# Reading an antibody interface with CdiI

A phenylalanine on a helix of CdiI, a protein from Gammaproteobacteria, sits among hydrophobic side chains from the antibody Fv examined here. Every structure and every effect on binding below comes from a computational prediction, not a measurement.

Target sequence: MRYPCPCCGYLTFDEEPCGTYEICPVCYWEDDIAQNKDPDYDGGANGISLNNAKENFFKYGAIKREFLKNVRKPLDDESL

Starting Fv: VH: QVQLVQSGAEVKKPGSSVKVSCKASGGDFSRSILHWVRQAPGQGLEYLGYIIIIIDTTNYNEKFKGRVTITADKSTSTAYMELSSLRSEDTAVYYCARSDVFDTDSPFNYWGQGTMVTVSS VL: DVVMTQSPLSLPVTLGQPASISCRSSQSLVQYDGDTYFYWFQQRPGQSPRRLIYKVSNRASGVPDRFSGSGSGTDFTLKISRVEAEDVGVYYCMQDDETLYTFGQGTKLEIK

Here is the predicted structure of the unmutated complex.
Amino acid sequence: MRYPCPCCGYLTFDEEPCGTYEICPVCYWEDDIAQNKDPDYDGGANGISLNNAKENFFKYGAIKREFLKNVRKPLDDESL
Amino acid sequence: QVQLVQSGAEVKKPGSSVKVSCKASGGDFSRSILHWVRQAPGQGLEYLGYIIIIIDTTNYNEKFKGRVTITADKSTSTAYMELSSLRSEDTAVYYCARSDVFDTDSPFNYWGQGTMVTVSS
Amino acid sequence: DVVMTQSPLSLPVTLGQPASISCRSSQSLVQYDGDTYFYWFQQRPGQSPRRLIYKVSNRASGVPDRFSGSGSGTDFTLKISRVEAEDVGVYYCMQDDETLYTFGQGTKLEIK
Repeated sequence: MRYPCPCCGYLTFDEEPCGTYEICPVCYWEDDIAQNKDPDYDGGANGISLNNAKENFFKYGAIKREFLKNVRKPLDDESL
Repeated sequence: QVQLVQSGAEVKKPGSSVKVSCKASGGDFSRSILHWVRQAPGQGLEYLGYIIIIIDTTNYNEKFKGRVTITADKSTSTAYMELSSLRSEDTAVYYCARSDVFDTDSPFNYWGQGTMVTVSS
Repeated sequence: DVVMTQSPLSLPVTLGQPASISCRSSQSLVQYDGDTYFYWFQQRPGQSPRRLIYKVSNRASGVPDRFSGSGSGTDFTLKISRVEAEDVGVYYCMQDDETLYTFGQGTKLEIK
């Protein structure tokens, strides 16, 4: 069973995102429990808050422009 | 294609508020980023902020934070920009413009016709 | 904030002659993805702005091929190979640094 990424919502995580440090291949969000709990916290693994990462993802397709080369489009079975 | 049609000209007194609308047709409104830009008479373009429709998230130029509010109504495919505590220097043409989510080639690819807001006593 | 500085601010040109407009950013606009988020807009008298060039050198749909954009880093140029009467207006550069969109002050193109 796949789980939705907290940032992009695609089913890209193999485990429930509760601080596993798994990285989403679609948006490059790293699962950091502190950032999941506080979506405005801009520390942690990602160096950008969850809310800002969502904004960036919807603007251009990754949590930061520097990661656009590291991401891919979601697969058919990753959408709800 | 996408069209953006704005509300008509307004004359306002200092200290009041104005709310300009931007109705979209064509394309997918929910996948829009709507921007607001203004232009004082004889002056250049000044960026106000945007709204990302699908996540209902706004971002404002700090110069206007506290006075500007950008909203959208998905049921009518309409975005709004409200500017409060108007001053004479807010006299300008206000434009909406559009980008598509996920598309880095789309920024500002469609513009509304502009709405003249005149602030005078 | 990134400051965009255009020159010249006023550009009188003879019909049929080339025109060149410069824009300089206060910092490099090259992003880690290798793209540069730099744009040119045209505003004819009494009209809304329209996008001419996106990502430095790509012409927007419907823009004549006499318009070209170039540049890198902090220095950018819009060229019109042969100015036509319909090119009268104000030209703006713009940048996107992920934080804010900022425009240059504009260059008014006029026919001599």

Numbering is sequential along each chain and follows no antibody scheme. Binder residues are marked heavy or light.

That phenylalanine is target F58. At the start, CDR-H2 and CDR-H3 gather around it and its neighbours, while CDR-L1 and CDR-L3 face the region around target R65. Each candidate is made from, and compared with, the best design so far, called the current lead.

## The F58 helix and the light-chain flank

Does heavy F102G strengthen or weaken the predicted complex? It does neither, so the current lead stands. The CDR-H3 ring lies against target F57 and F58, while its backbone hydrogen-bonds to target F58 and K59. Glycine keeps only the backbone bond to F58, and light Y37 gains a hydrogen bond to target R65. The ring appears dispensable.

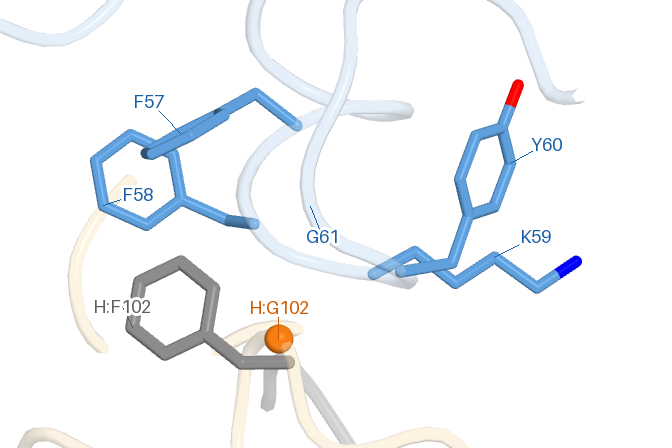
Heavy F102G is shown near target F57, F58 and K59, with the old side chain gray, the new residue orange and target residues blue. Only one of the repeated predictions is pictured each time, with dashes for its possible hydrogen bonds; only those that persist from model to model count as bonds in the text.

Does light D97N leave the target bound more firmly than the current lead does? No, about as firmly in the prediction, and it is not kept. Neither aspartate nor its uncharged counterpart makes steady target contact from this CDR-L3 position, which may explain why the charge matters little.

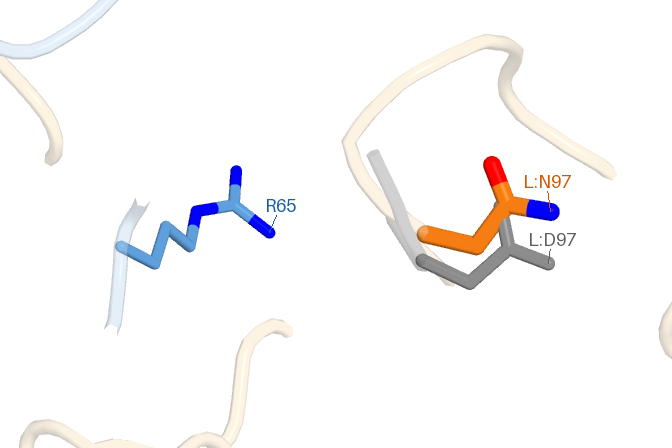
Light D97N is shown with target R65.

If heavy I55F were the only difference from the current lead, would predicted binding remain the same? No, it would fall sharply, and isoleucine stays. This CDR-H2 residue rests against target F58. A larger, rigid ring may not fit there, but the candidate cannot be placed reliably on the target, so no contacts confirm that idea.

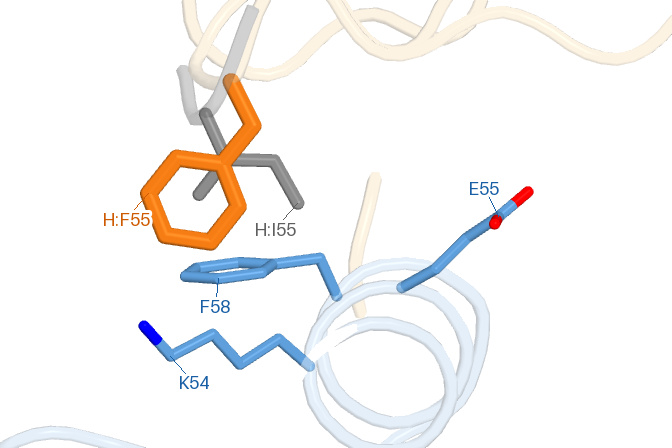
Heavy I55F is shown with target K54, E55 and F58.

How does heavy F102Y rate: helpful, harmful or neutral? Neutral, by the prediction, so it is set aside. Tyrosine preserves the ring contacts with target F57 and F58 and the backbone bond to F58, though not the one to K59. Its added hydroxyl finds no steady partner on the target.

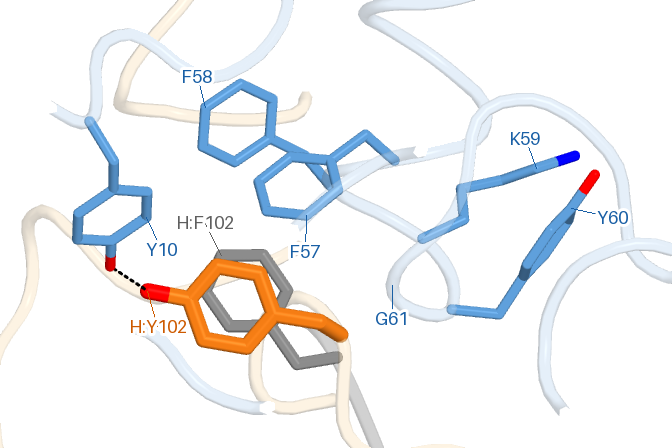
Heavy F102Y appears with target Y10, F57 and F58.

Is heavy F102D a neutral change as far as predicted binding goes? Yes, and the current lead stands. Aspartate gives up the ring contacts and the backbone bond to target K59, and light E98 loses its salt bridge to target R65. The backbone bond to target F58, which needs no particular side chain, survives and may account for the tolerance.

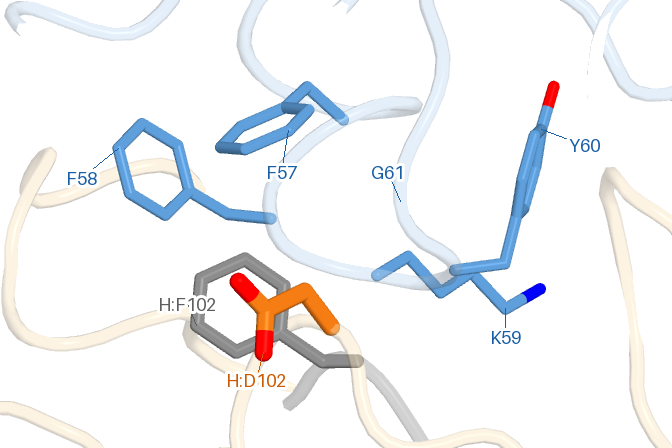
Heavy F102D appears with target F57, F58 and K59.

Suppose light Q31Y is present: does the Fv become a poorer binder? No, it is predicted to be about as good, and glutamine stays. In CDR-L1, glutamine only grazes target R65, whereas tyrosine lies against it. Meanwhile light E98 exchanges its salt bridge with R65 for a hydrogen bond to target Y60, so gains and losses may cancel.

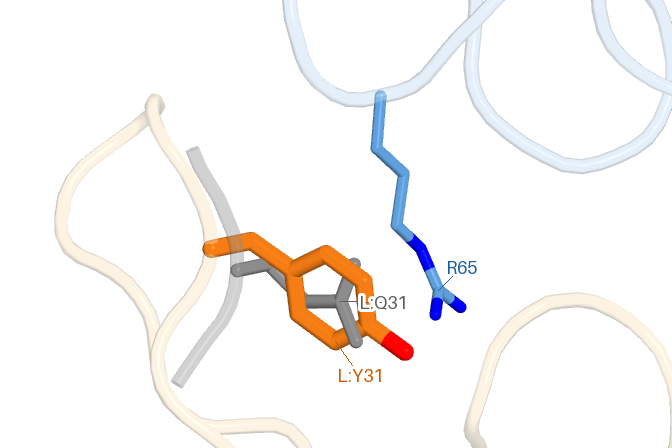
Light Q31Y is drawn with target R65.

Does heavy F102A strengthen or weaken the modelled complex? It strengthens it, and this candidate becomes the current lead. Alanine still touches target F57 and keeps the backbone bond to F58, but loses the packing against F58 and the bond to K59.

Elsewhere, heavy R31 gains a hydrogen bond to target Y10, heavy I55 meets target E55, and light D33 gains a backbone hydrogen bond to target K69. Target E55 loses its packing with heavy Y50 and its hydrogen bond with heavy N59. Smallness alone cannot explain the gain, since glycine brings none. Perhaps a methyl group lets the loops settle while retaining a nonpolar contact that glycine and aspartate lack.

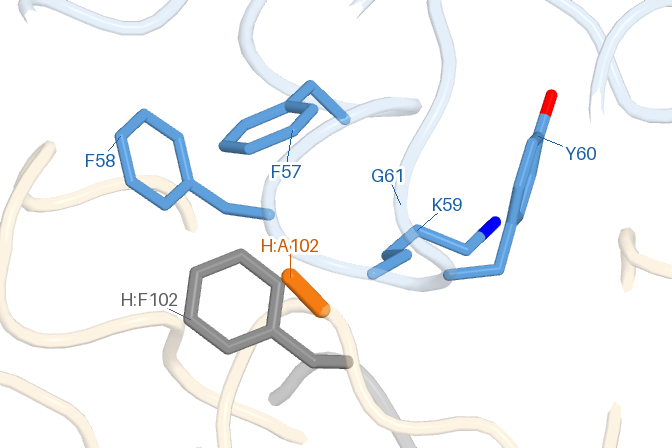
Heavy F102A is drawn with target F57, F58 and K59.

## Around target F58, K59 and Y60

Is the target held more firmly with heavy V101T? No, the computed hold is about the same, and valine stays. Both CDR-H3 side chains lean on target F58, and heavy I52 now joins them. Threonine has nearly the same branched shape as valine, which probably preserves the fit despite its hydroxyl.

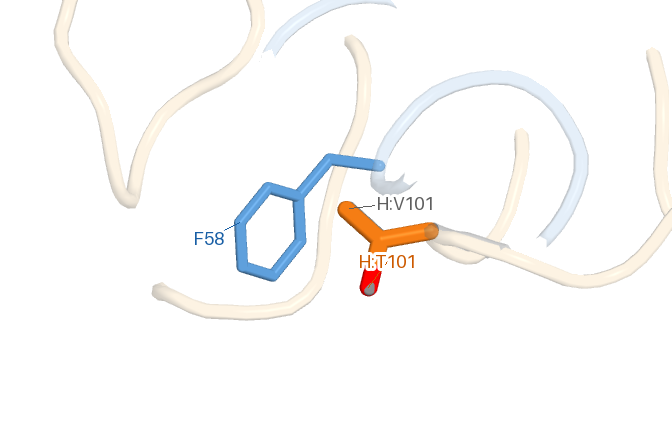
Heavy V101T is shown with target F58.

With heavy I33S as the only difference, does predicted binding stay the same? No, it decreases, and the mutation is dropped. In the current lead this CDR-H1 isoleucine just brushes target F58 and K59, and serine makes no steady contact. Such light contacts hardly explain the loss, though the hydrophobic bulk may also support neighbouring loops.

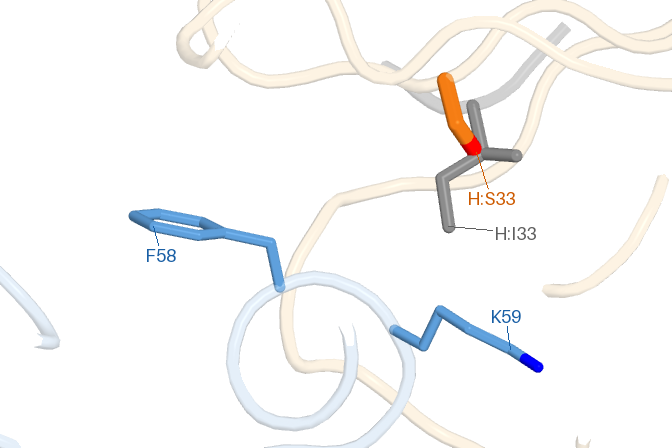
Heavy I33S is shown with target F58 and K59.

Does light T99D help, hurt or make no difference? It makes little predicted difference and is not carried forward. Threonine in CDR-L3 has no steady target contact, while aspartate brings a backbone hydrogen bond to target K59, and heavy I52 meets target F58. Added contacts need not improve a design.

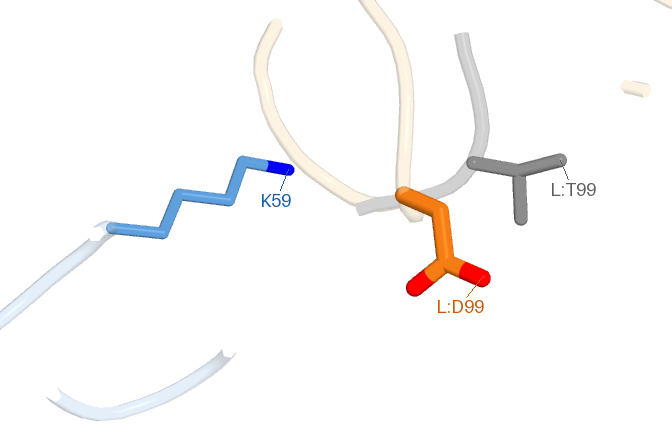
Light T99D appears with target K59.

Is heavy R31M neutral for binding? Yes, according to the prediction, so arginine stays. Its hydrogen bond from CDR-H1 to target Y10 gives way to a faint touch from methionine, while heavy I52 gains contact with target F58. The bond to Y10 therefore seems optional.

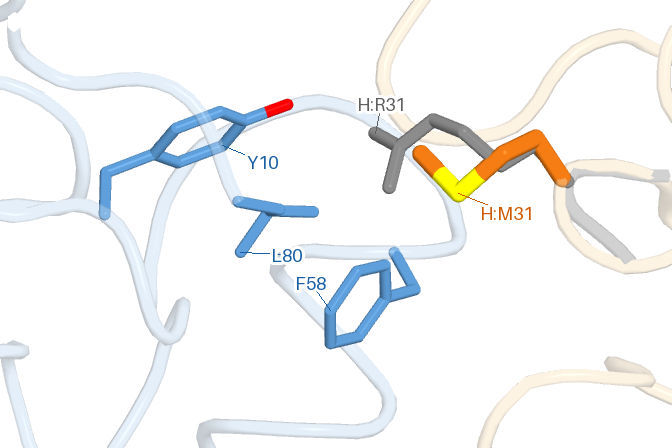
Heavy R31M appears with target Y10, F58 and L80.

Suppose the Fv carries heavy T104E: is it a poorer binder? No, it is predicted to be a better one, and it becomes the current lead. Both residues sit against target Y60 from CDR-H3. Light D96 gains a backbone hydrogen bond to target R65, while light Q31 loses packing with target R65, light D33 with target L68, and light E98 loses a backbone bond to target K59. Glutamate forms no salt bridge with the target, so the benefit may lie in a shifted fit, but the contacts leave the cause unclear.

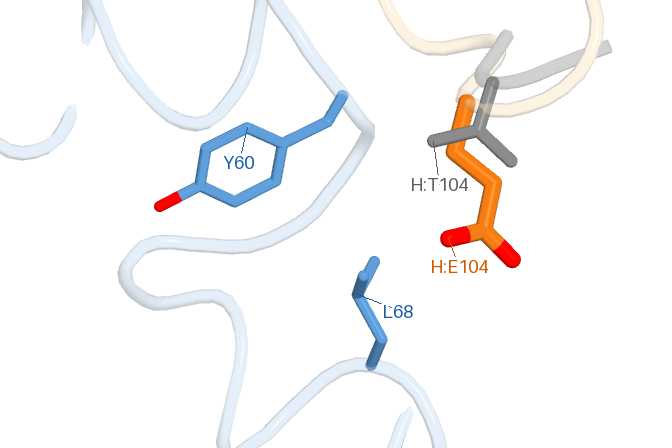
Heavy T104E is drawn with target Y60 and L68.

## The light-chain loops at target R65

Does light Y37D strengthen or weaken the predicted complex? It weakens it, and tyrosine stays. This CDR-L1 ring lies against target R65. Aspartate keeps that contact and adds a salt bridge, and light D96 gains another with target K59. However, target Y60 loses its packing with heavy E104 and its hydrogen bond with light E98, and light D96 loses its backbone bond to R65. The new charge pairs may not repay these losses and the cost of stripping water from a carboxylate.

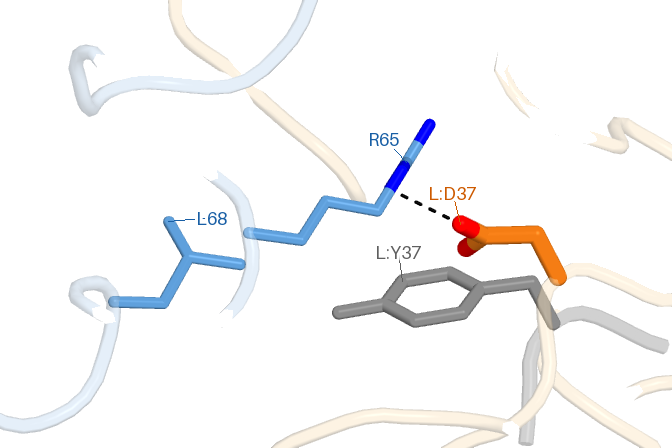
Light Y37D is drawn with target R65 and L68.

Do light Q31S and light T36Y together leave the target more firmly bound? Yes, in the prediction, and both pass into the current lead. Serine gives up glutamine's glancing contact with target R65, and light position 36 has no steady target contact before or after. The gains lie elsewhere: heavy E104 reaches target L68, light Y32 meets target R65, and light D33 meets target K69. This suggests an indirect effect through the shape of CDR-L1, and neither mutation can be credited alone.

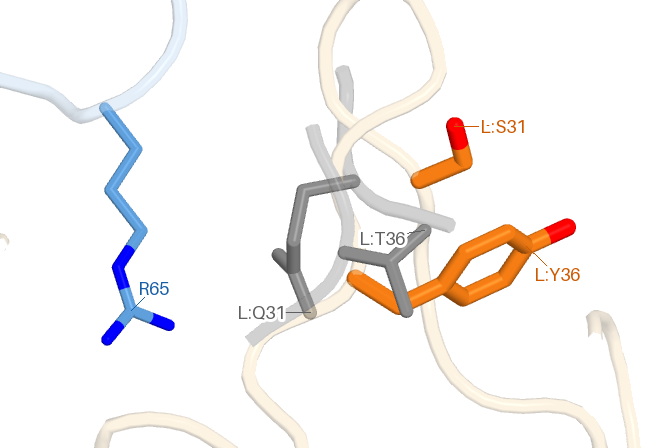
Light Q31S and light T36Y are shown with target R65.

If light E98D is the only change, does modelled binding remain the same? Yes, roughly, and glutamate stays. The shorter CDR-L3 side chain leaves target Y60 and R65 for a salt bridge with target K59. That lysine also gains contacts with light D96 and light Y101 but loses its packing with heavy Y50. The two arrangements seem comparably good.

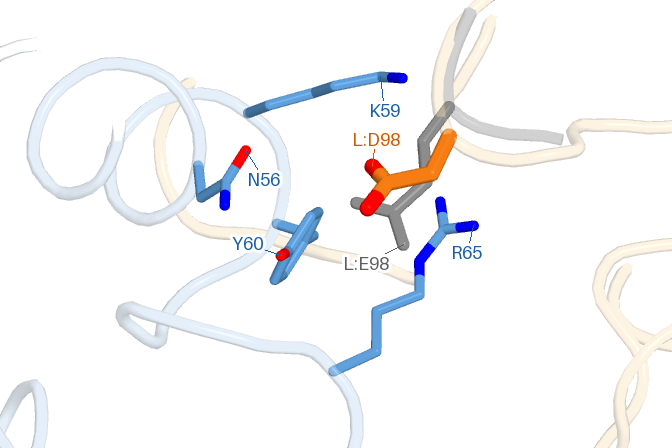
Light E98D is shown with target K59, Y60 and R65.

How does light Y32I with light D96E rate: helpful, harmful or neutral? Harmful to predicted binding, so neither is kept. Isoleucine retains tyrosine's contacts with target R65 and E66. Glutamate retains the salt bridge to R65 but loses the backbone hydrogen bond. Packing of heavy E104 with target L68 and of light D33 with target K69 also goes, as does the hydrogen bond from light E98 to target Y60, despite new contacts at target K54 and K59. The pair may disturb the wider fit, but their effects cannot be separated.

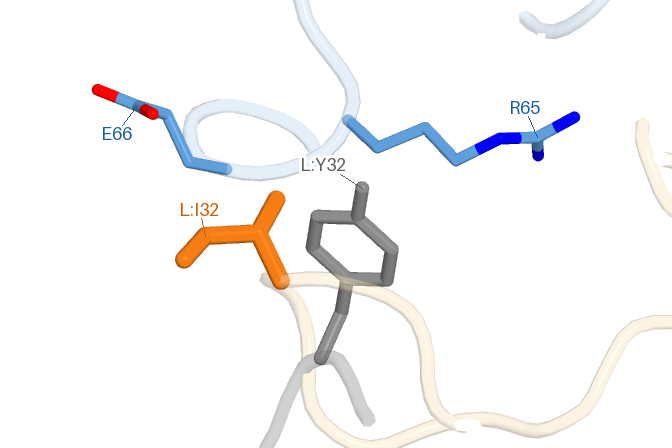
Light Y32I appears with target R65 and E66.

## The heavy-chain loops at the target helix

Is heavy A102K a neutral change? No, it is predicted to be detrimental, and alanine stays. Lysine keeps the contact with target F57 and the backbone bond to F58, and adds packing against F58 and a hydrogen bond to target Y10. These contacts do not explain the loss, though confining a long, charged side chain may cost more than they return.

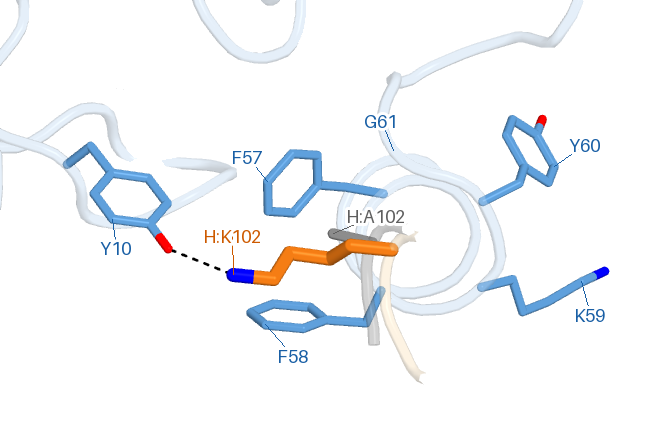
Heavy A102K appears with target Y10, F57 and F58.

Suppose heavy I52V is present: does the Fv bind more poorly? Yes, by the prediction, and the current lead stands. Isoleucine in CDR-H2 fits against target E55 and F58, whereas valine, one carbon smaller, only skims target F58 and K59. Heavy I55 picks up contact with E55, apparently too little to offset the looser packing.

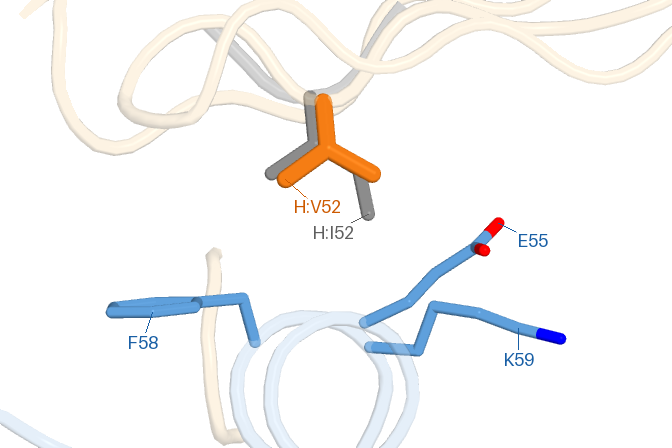
Heavy I52V is drawn with target E55, F58 and K59.

## The whole interface

The best design carries heavy F102A, heavy T104E, light Q31S and light T36Y. It ranks far above the start in predicted binding, and its interface is modelled with confidence.

Final Fv: VH: QVQLVQSGAEVKKPGSSVKVSCKASGGDFSRSILHWVRQAPGQGLEYLGYIIIIIDTTNYNEKFKGRVTITADKSTSTAYMELSSLRSEDTAVYYCARSDVADEDSPFNYWGQGTMVTVSS VL: DVVMTQSPLSLPVTLGQPASISCRSSQSLVSYDGDYYFYWFQQRPGQSPRRLIYKVSNRASGVPDRFSGSGSGTDFTLKISRVEAEDVGVYYCMQDDETLYTFGQGTKLEIK

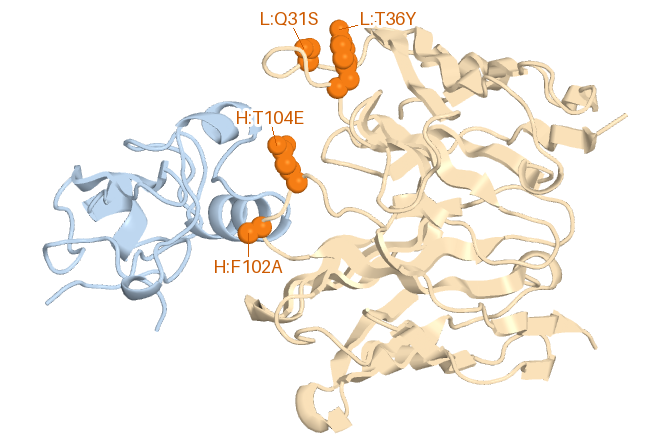
The whole final complex shows the target in pale blue, the binder in pale orange and side chains that differ from the start as orange spheres.

The predictions favor a close hydrophobic fit around target F58, supplied by heavy I52, I54, I55 and V101, with threonine tolerated at heavy 101. Beside these, heavy Y50 hydrogen-bonds to target E55 and joins heavy I33 against target K59. Heavy 102 bonds to F58 through its backbone and does best as alanine among the residues tried. Glutamate is preferred to threonine at heavy 104, next to target Y60 and L68.

Around target R65, they favor tyrosine at light 37, the pairing of light Y32 with light D96, and either acidic residue at light 98. Light D33 forms a salt bridge with target K69, while light S31 and Y36 help as a pair without steady target contact.

The changes to avoid are trimming heavy I33 or I52, placing phenylalanine at heavy 55 or lysine at heavy 102, combining light Y32I with D96E, and trading the ring of light Y37 for aspartate. In these predictions, a well-fitted side chain seems to count for more than an extra hydrogen bond or salt bridge.